# Fitting a helical minibinder to a GFA family protein

How does a helical binder grip a surface made mostly of strands and loops? Such a site offers backbone groups that need hydrogen-bond partners alongside greasy side chains that need cover. Our target is a GFA family protein from the Rhizobium/Agrobacterium group, and the binder has 82 residues. All structures and binding effects here come from computation, not experiment.

Target sequence: MAPRLGGCLCGNVRYAAVGEPVSVSICHCASCRKSAGAPSVAWAVYALGDFRITKGAMTVYASSSGVQRGHCGACGTCLTFYELGEETIDITLASLDDPDQLCPTKEIWLSHRLPWEVVSRERSGFEECSPPSD

Starting binder: DEALRRRAVEVLDRAGERAGMSKAEREIALLAFSGYIDDPESARLMLDLDDPRSAEIRRDLEDYARQNNPAFLEVFKEEVRR

Predicted complex (target, then binder):
């Protein structure tokens, strides 16, 4: 199956994600909000081996407790979230070339949601992390 | 070309190890630089940072080191030389 392609705003960093994501969710946690400068961040979760940088190099910010957040060093576009030792990597949905091809099915960390943000009733909502997907 | 890829992977991994990066951190570093490692011309330039054509790669290595491990770039240069 053809991979989904994406990258940063300036085009210096490109990636490919093979197959279907394990899950697609919107995260409202404070760290995601600050990292992206956004009220929430949509993520597509892939098996680590299904994600590759295909052009340039991603800069990684090593935040607290084994969390690695990838971005473009030139333009700052937020690209990935990865927990050291885990088998999955999260890709910002909005950095995909065709982000409308994937639809978030759940929202997580709603306990941290900004009070002015309207959340869809059509998605499963979780006050913190969601249950593991099947 | 496979030899260049293997050499680039080896250099990056050993530099990360010497700079104190864990195995998981080194795996992410390899993933982060795979756009250069998997292209033979870029891999060659990654192993010759004094080449004027390596400027973009050198800048990306500098940026990575600044945000992760400031010593990483100097250790990387040492590993390239052996």
């Amino acid at each position: 199956m053809a991979p989904r392609l994406g990258g940063c705003l300036c085009g210096n960093v490109r990636y490919a994600a093979v197959g279907e994501p394990v899950s697609v969710s919107i995260c409202h946690c404070a760290s995601c909000r600050k990292s992206a400068g956004a009220p929430s961040v949509a993520w597509a979760v892939y098996a680590l081996g299904d994600f590759r940088i295909t052009k340039g190099a991603m800069t990684v910010y090593a935040s607290s407790s084994g969390v690695q957040r990838g971005h473009c060093g030139a333009c700052g576009t937020c690209l990935t979230f990865y927990e050291l030792g885990e088998e999955t990597i999260d890709i910002t949905l909005a950095s995909l070339d065709d982000p409308d091809q994937l639809c978030p099915t759940k929202e997580i960390w709603l306990s941290h949601r900004l009070p002015w943000e309207v959340v869809s009733r059509e998605r499963s909502g979780f006050e913190e992390c969601s249950p593991p997907s099947d | 070309d496979e030899a260049l890829r293997r050499r680039a992977v080896e250099v990056l991994d050993r530099a990360g190890e010497r700079a104190g990066m864990s195995k998981a951190e080194r795996e992410i570093a390899l993933l982060a630089f795979s756009g250069y490692i998997d292209d033979p011309e870029s891999a060659r330039l990654m192993l010759d940072l004094d080449d004027p054509r390596s400027a973009e790669i050198r800048r990306d290595l500098e940026d990575y080191a600044r945000q992760n491990n400031p010593a990483f770039l100097e250790v990387f240069k040492e590993e390239v030389r052996r």

The binder meets the target through its helices 2 and 4. Each round mutates the working design, the best so far, and is compared with it.

## Round 1: aspartate 38 to phenylalanine

True or false: this mutation makes the design a weaker binder.

Result: False; predicted binding barely shifts, and Asp38 stays. Neither side chain at this helix 2 position makes steady contact with the target, so the ring apparently finds nothing to cover.

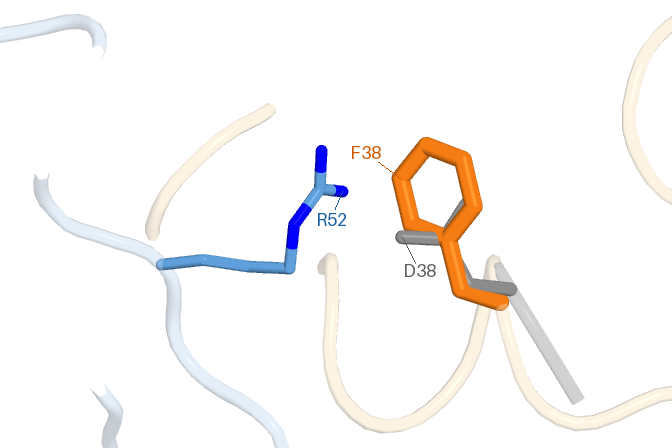
Aspartate 38 to phenylalanine near target Arg52, with the old side chain gray, the new one orange and the target blue. Here and below, any dashes link polar atoms that lie close in one sampled model; the text counts only contacts that most of the models share.

## Round 2: aspartate 63 to arginine

What would you expect this helix 4 mutation to do to binding, if anything?

Result: It probably strengthens it, by prediction, and Arg63 joins the working design. Aspartate only grazes target Thr59 and Gly73, whereas arginine rests against Gly73. Its longer reach likely helps it meet that loop.

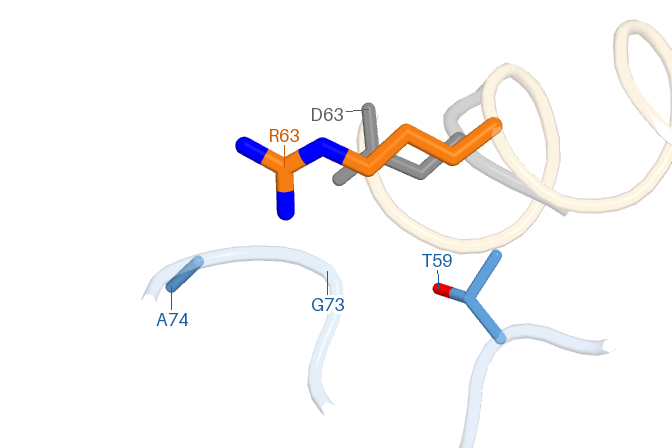
Aspartate 63 to arginine, with target Thr59, Gly73 and Ala74.

## Round 3: asparagine 68 to glutamine

How does this variant fare against the working design?

Result: It fares better in the model and is kept. Asparagine, on helix 4, hydrogen-bonds to the backbone of target Val60. Glutamine preserves that bond, packs against Val60 and adds a hydrogen bond to the target's own Gln68. One extra methylene seems to place the amide within reach of both partners.

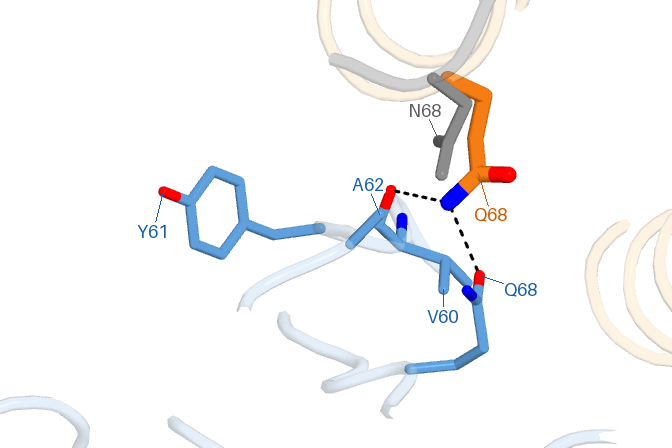
Asparagine 68 to glutamine, with target Val60, Tyr61, Ala62 and Gln68.

## Round 4: leucine 31 to isoleucine

Does binding rise after this mutation?

Result: No, it is predicted to fall, so Leu31 stays. Leucine, on helix 2, lies against target Phe51; isoleucine touches both Phe51 and Leu48. However, binder Gln68 stops packing against target Val60, and that distant loss may outweigh the local gain.

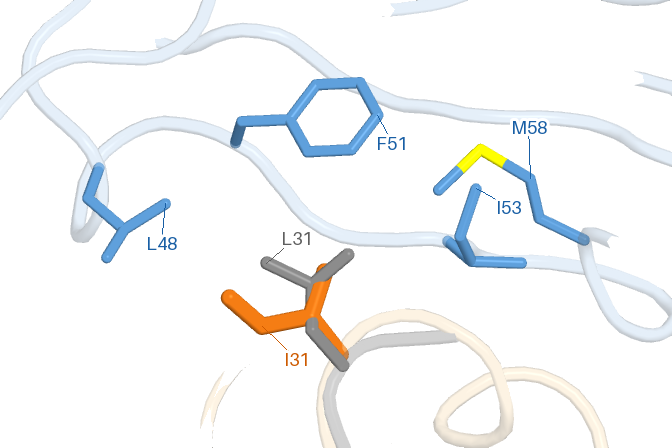
Leucine 31 to isoleucine, with target Leu48, Phe51, Ile53 and Met58.

## Round 5: tyrosine 36 to serine, arginine 63 to tyrosine

True or false: this pair weakens binding.

Result: True, predicted binding becomes far weaker, and both are dropped. Tyr36, on helix 2, covers the target's loop residues Gly56 and Ala57, while serine merely brushes Gly56. Tyr63 still touches target Gly73 but lacks the hydrogen bond that Arg63 now makes to its backbone. Either loss could matter.

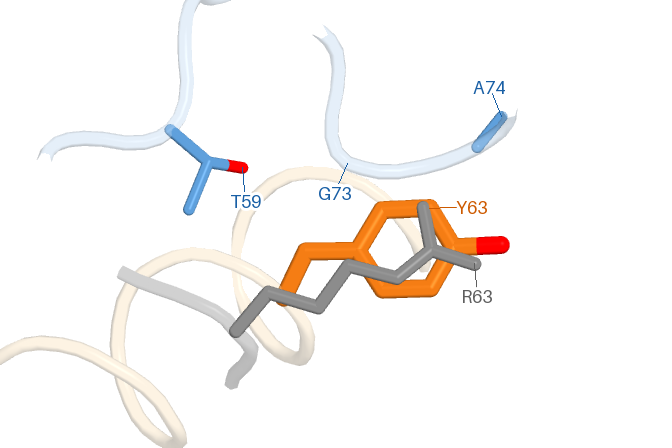
Arginine 63 to tyrosine, with target Thr59, Gly73 and Ala74.

## Round 6: alanine 32 to serine

What might a hydroxyl at this helix 2 position do to binding?

Result: Probably nothing, the model says, and Ala32 remains. Both residues nestle against target Met58 and share a backbone-to-backbone hydrogen bond with it. The hydroxyl adds no new contact.

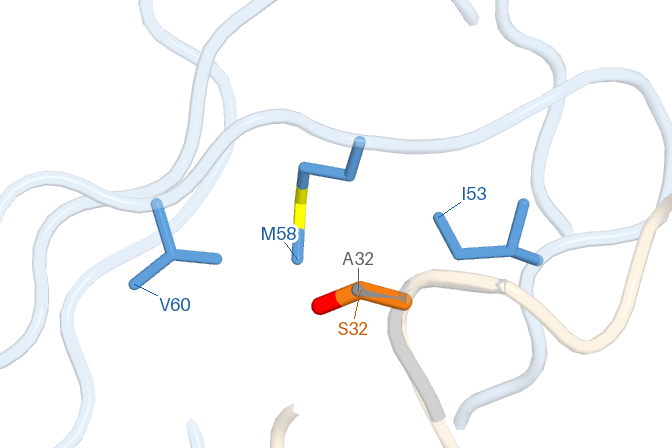
Alanine 32 to serine, with target Ile53, Met58 and Val60.

## Round 7: serine 34 to asparagine

How does this variant compare with the working design?

Result: It is predicted to fare far worse, so Ser34 stays. Both helix 2 side chains hydrogen-bond to the backbone of target Ile53, but neighbouring binder Gly35 trades its backbone bond with Ile53 for one with Gly56. The larger amide may push the binder out of register with the strand, although the contacts hardly explain so large a drop.

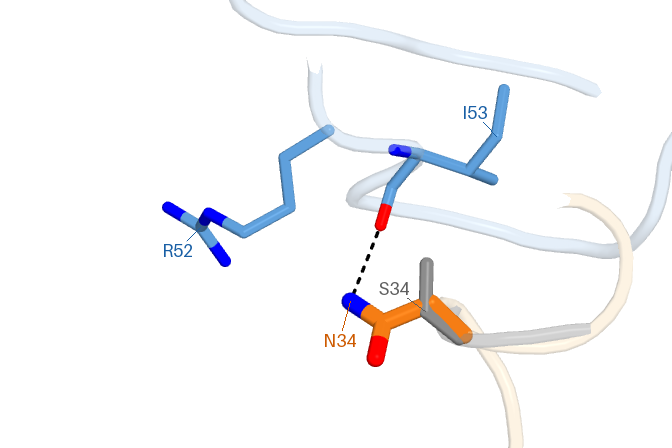
Serine 34 to asparagine, with target Arg52 and Ile53.

## Round 8: isoleucine 28 to leucine, alanine 32 to serine

Does binding rise with these two together?

Result: Yes, it rises in the prediction, and both are carried forward. Ile28, on helix 2, touches only target Tyr82 at this stage; leucine, branching farther from the backbone, also reaches target Gln68 and Leu84. Ser32 keeps alanine's contacts with Met58. Since serine alone changes little in round 6, leucine probably supplies the gain.

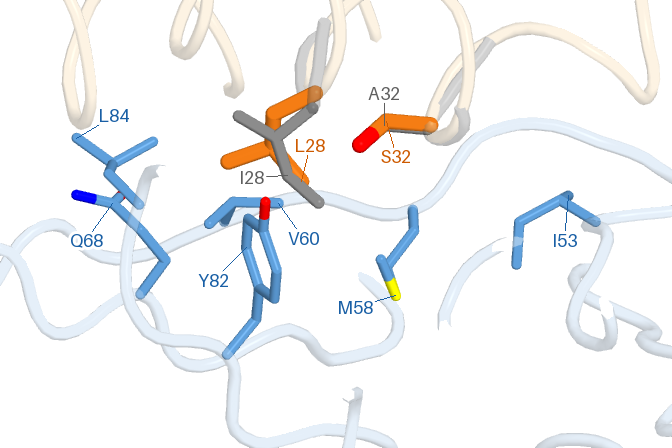
Isoleucine 28 to leucine and alanine 32 to serine, with target Ile53, Met58, Val60, Gln68, Tyr82 and Leu84.

## Round 9: serine 32 to leucine, glutamate 56 to glutamine

True or false: these mutations make a weaker binder.

Result: True, modelled binding weakens, and neither is kept. Leu32 retains the Met58 contacts and reaches target Val60, but binder Tyr64 loses its packing there, and binder Gln68 and Arg63 lose their bonds to the target backbone. On helix 4, Gln56 also gives up glutamate's hydrogen bond to target Asn12. Leucine may crowd helix 4, but this pair cannot separate the causes.

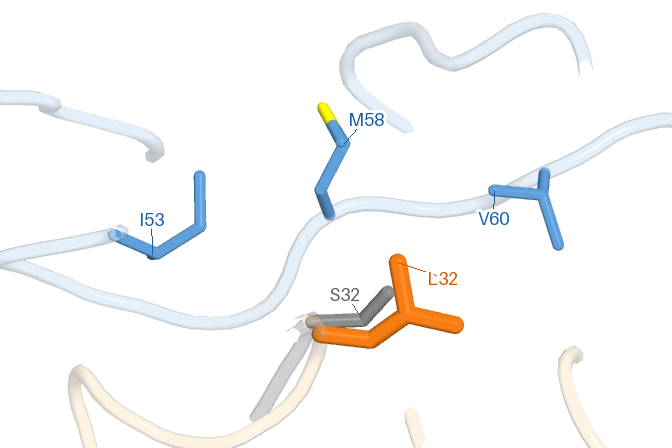
Serine 32 to leucine, with target Ile53, Met58 and Val60.

## Round 10: glutamate 56 to threonine

What would you expect from this shorter, neutral side chain?

Result: Probably no change in predicted binding, and Glu56 stays. Threonine loses the hydrogen bond to target Asn12 and makes no lasting contact. That bond therefore seems dispensable, which points toward Leu32 as the trouble in round 9.

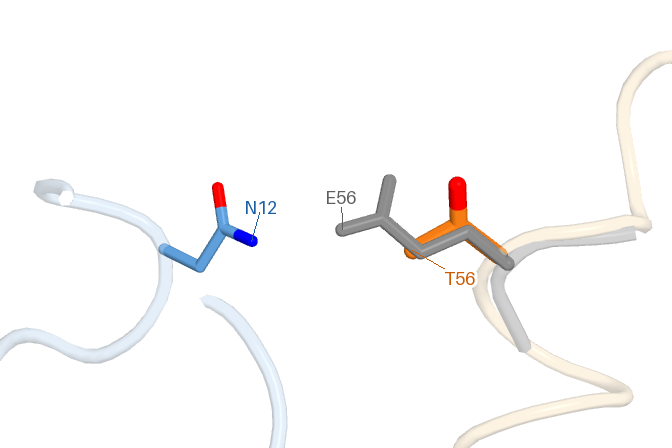
Glutamate 56 to threonine, with target Asn12.

## Round 11: serine 32 to asparagine, glutamine 68 to leucine

How does this double mutant fare against the working design?

Result: It fares worse by computation and is set aside. Asn32 touches target Ala57 and Met58 and bonds to the Met58 backbone, but serine's backbone-to-backbone bond disappears. Leu68, with no amide, loses all of glutamine's contacts with target Val60 and Gln68. Binder Arg63 also loses its bond to Gly73. Both mutations could contribute.

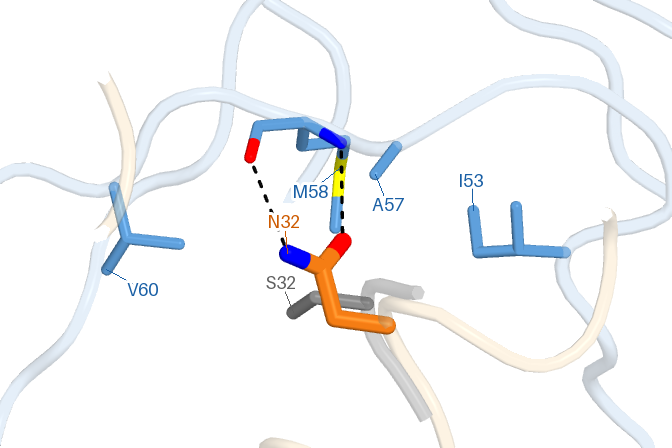
Serine 32 to asparagine, with target Ile53, Ala57, Met58 and Val60.

## Round 12: glycine 35 to tyrosine

Does binding rise with a ring at this helix 2 position?

Result: No, predicted binding falls sharply, and Gly35 stays. Glycine pairs its backbone with those of target Ile53 and Gly56. Tyrosine lies against Ile53, Thr54 and Lys55, but both bonds vanish, as does the one from binder Ser34 to Ile53. The ring likely holds the backbones apart.

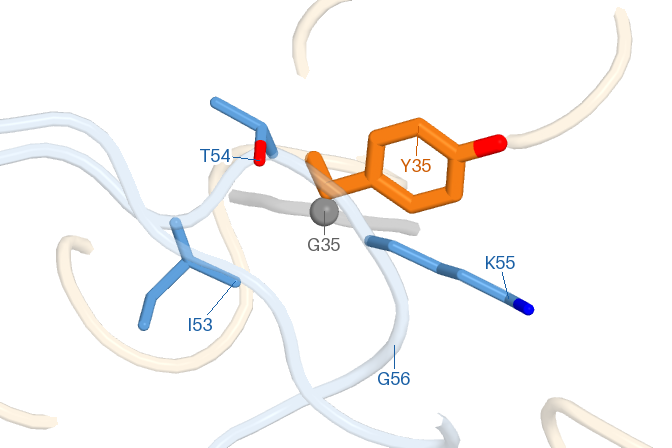
Glycine 35 to tyrosine, with target Ile53, Thr54, Lys55 and Gly56.

## Round 13: leucine 31 to isoleucine

True or false: with Leu28 and Ser32 now in place, this mutation weakens binding.

Result: False; computed binding hardly moves, and Leu31 remains. Isoleucine again adds target Leu48 to the Phe51 contact, this time with no loss elsewhere. Its cost seems to depend on the surrounding design, and touching Leu48 brings no gain in either setting.

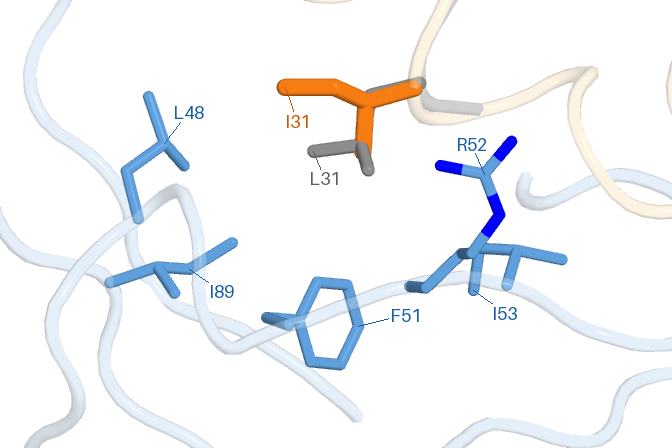
Leucine 31 to isoleucine, with target Leu48, Phe51, Arg52, Ile53 and Ile89.

## Round 14: leucine 28 to phenylalanine, serine 32 to isoleucine

What would you expect these bulkier side chains to do?

Result: They probably weaken binding, by prediction, and are dropped. Phe28 keeps leucine's partners, and both new residues reach target Val60. Yet Ile32 loses the backbone bond with Met58, while binder Arg63, Tyr64 and Gln67 each lose a contact. Crowding near Val60 is plausible, though neither mutation is tested alone.

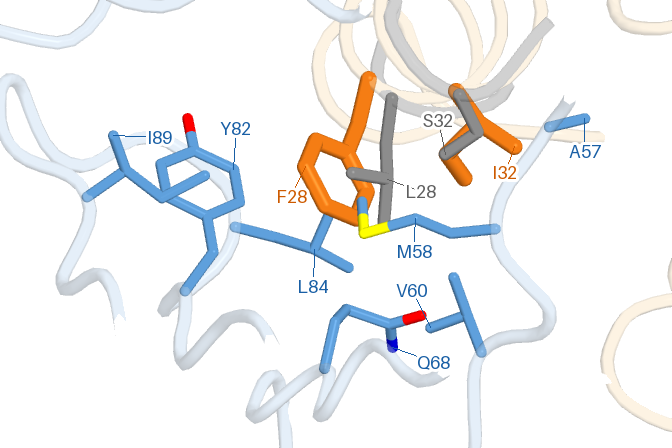
Leucine 28 to phenylalanine and serine 32 to isoleucine, with target Ala57, Met58, Val60, Gln68, Tyr82, Leu84 and Ile89.

## Round 15: alanine 24 to glycine

How does this variant compare with the working design?

Result: It fares about equally in the model, and Ala24 stays. Alanine, on helix 2, rests against target Leu84, which glycine scarcely reaches. The methyl group apparently contributes little.

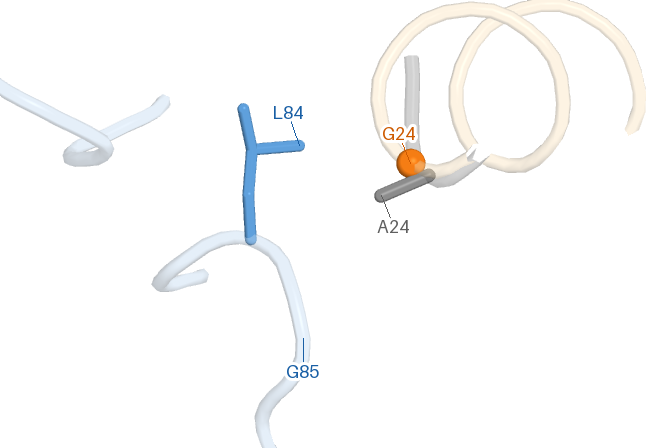
Alanine 24 to glycine, with target Leu84 and Gly85.

## Round 16: glycine 35 to threonine

Does binding rise with a small polar side chain here?

Result: No, it is predicted to fall steeply, and Gly35 stays. Threonine hydrogen-bonds to the backbones of target Ile53 and Gly56 and touches Thr54 and Lys55, but glycine's backbone-to-backbone pairing is gone. Binder Ser34 and Arg63 lose their hydrogen bonds too. As with tyrosine, a side chain seems to obstruct the close approach.

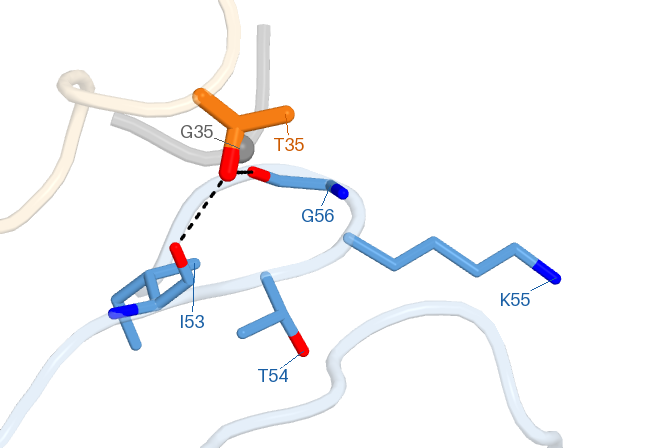
Glycine 35 to threonine, with target Ile53, Thr54, Lys55 and Gly56.

## What this target wants

The best design comes from round 8 and is predicted to bind far better than the start. It carries isoleucine 28 to leucine, alanine 32 to serine, aspartate 63 to arginine and asparagine 68 to glutamine.

Final binder: DEALRRRAVEVLDRAGERAGMSKAERELALLSFSGYIDDPESARLMLDLDDPRSAEIRRDLERYARQQNPAFLEVFKEEVRR

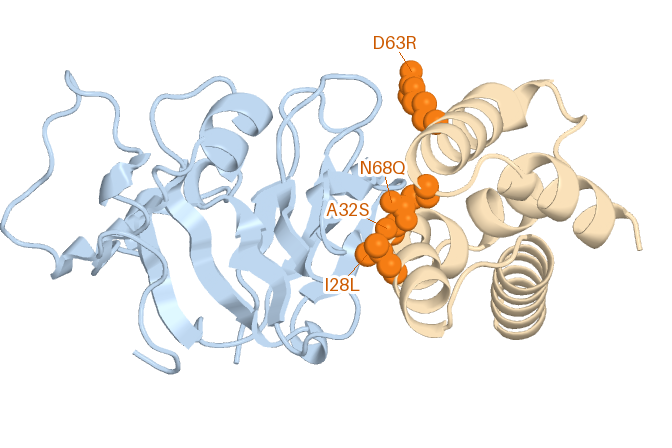
The final complex, with the target pale blue, the binder pale orange and the changed side chains as orange spheres.

The predictions favor a binder that lies close to the target backbone from Ile53 to Met58. On helix 2, that means glycine at 35, serine at 34 and a small residue, alanine or serine, at 32. Around these, they favor leucine at 28 against target Gln68, Tyr82 and Leu84, leucine at 31 against Phe51, and probably tyrosine at 36 over Gly56 and Ala57.

On helix 4, they favor long polar side chains: arginine at 63 for target Gly73, and glutamine at 68 for target Val60 and Gln68. Binder positions 24, 38 and 56 tolerate the substitutions tried alone, although Asp38 forms a salt bridge with target Arg52 in the final model.

Above all, the predictions argue against added bulk at 34 and 35, and probably at 32, where new contacts tend to come at the cost of hydrogen bonds to the target's backbone.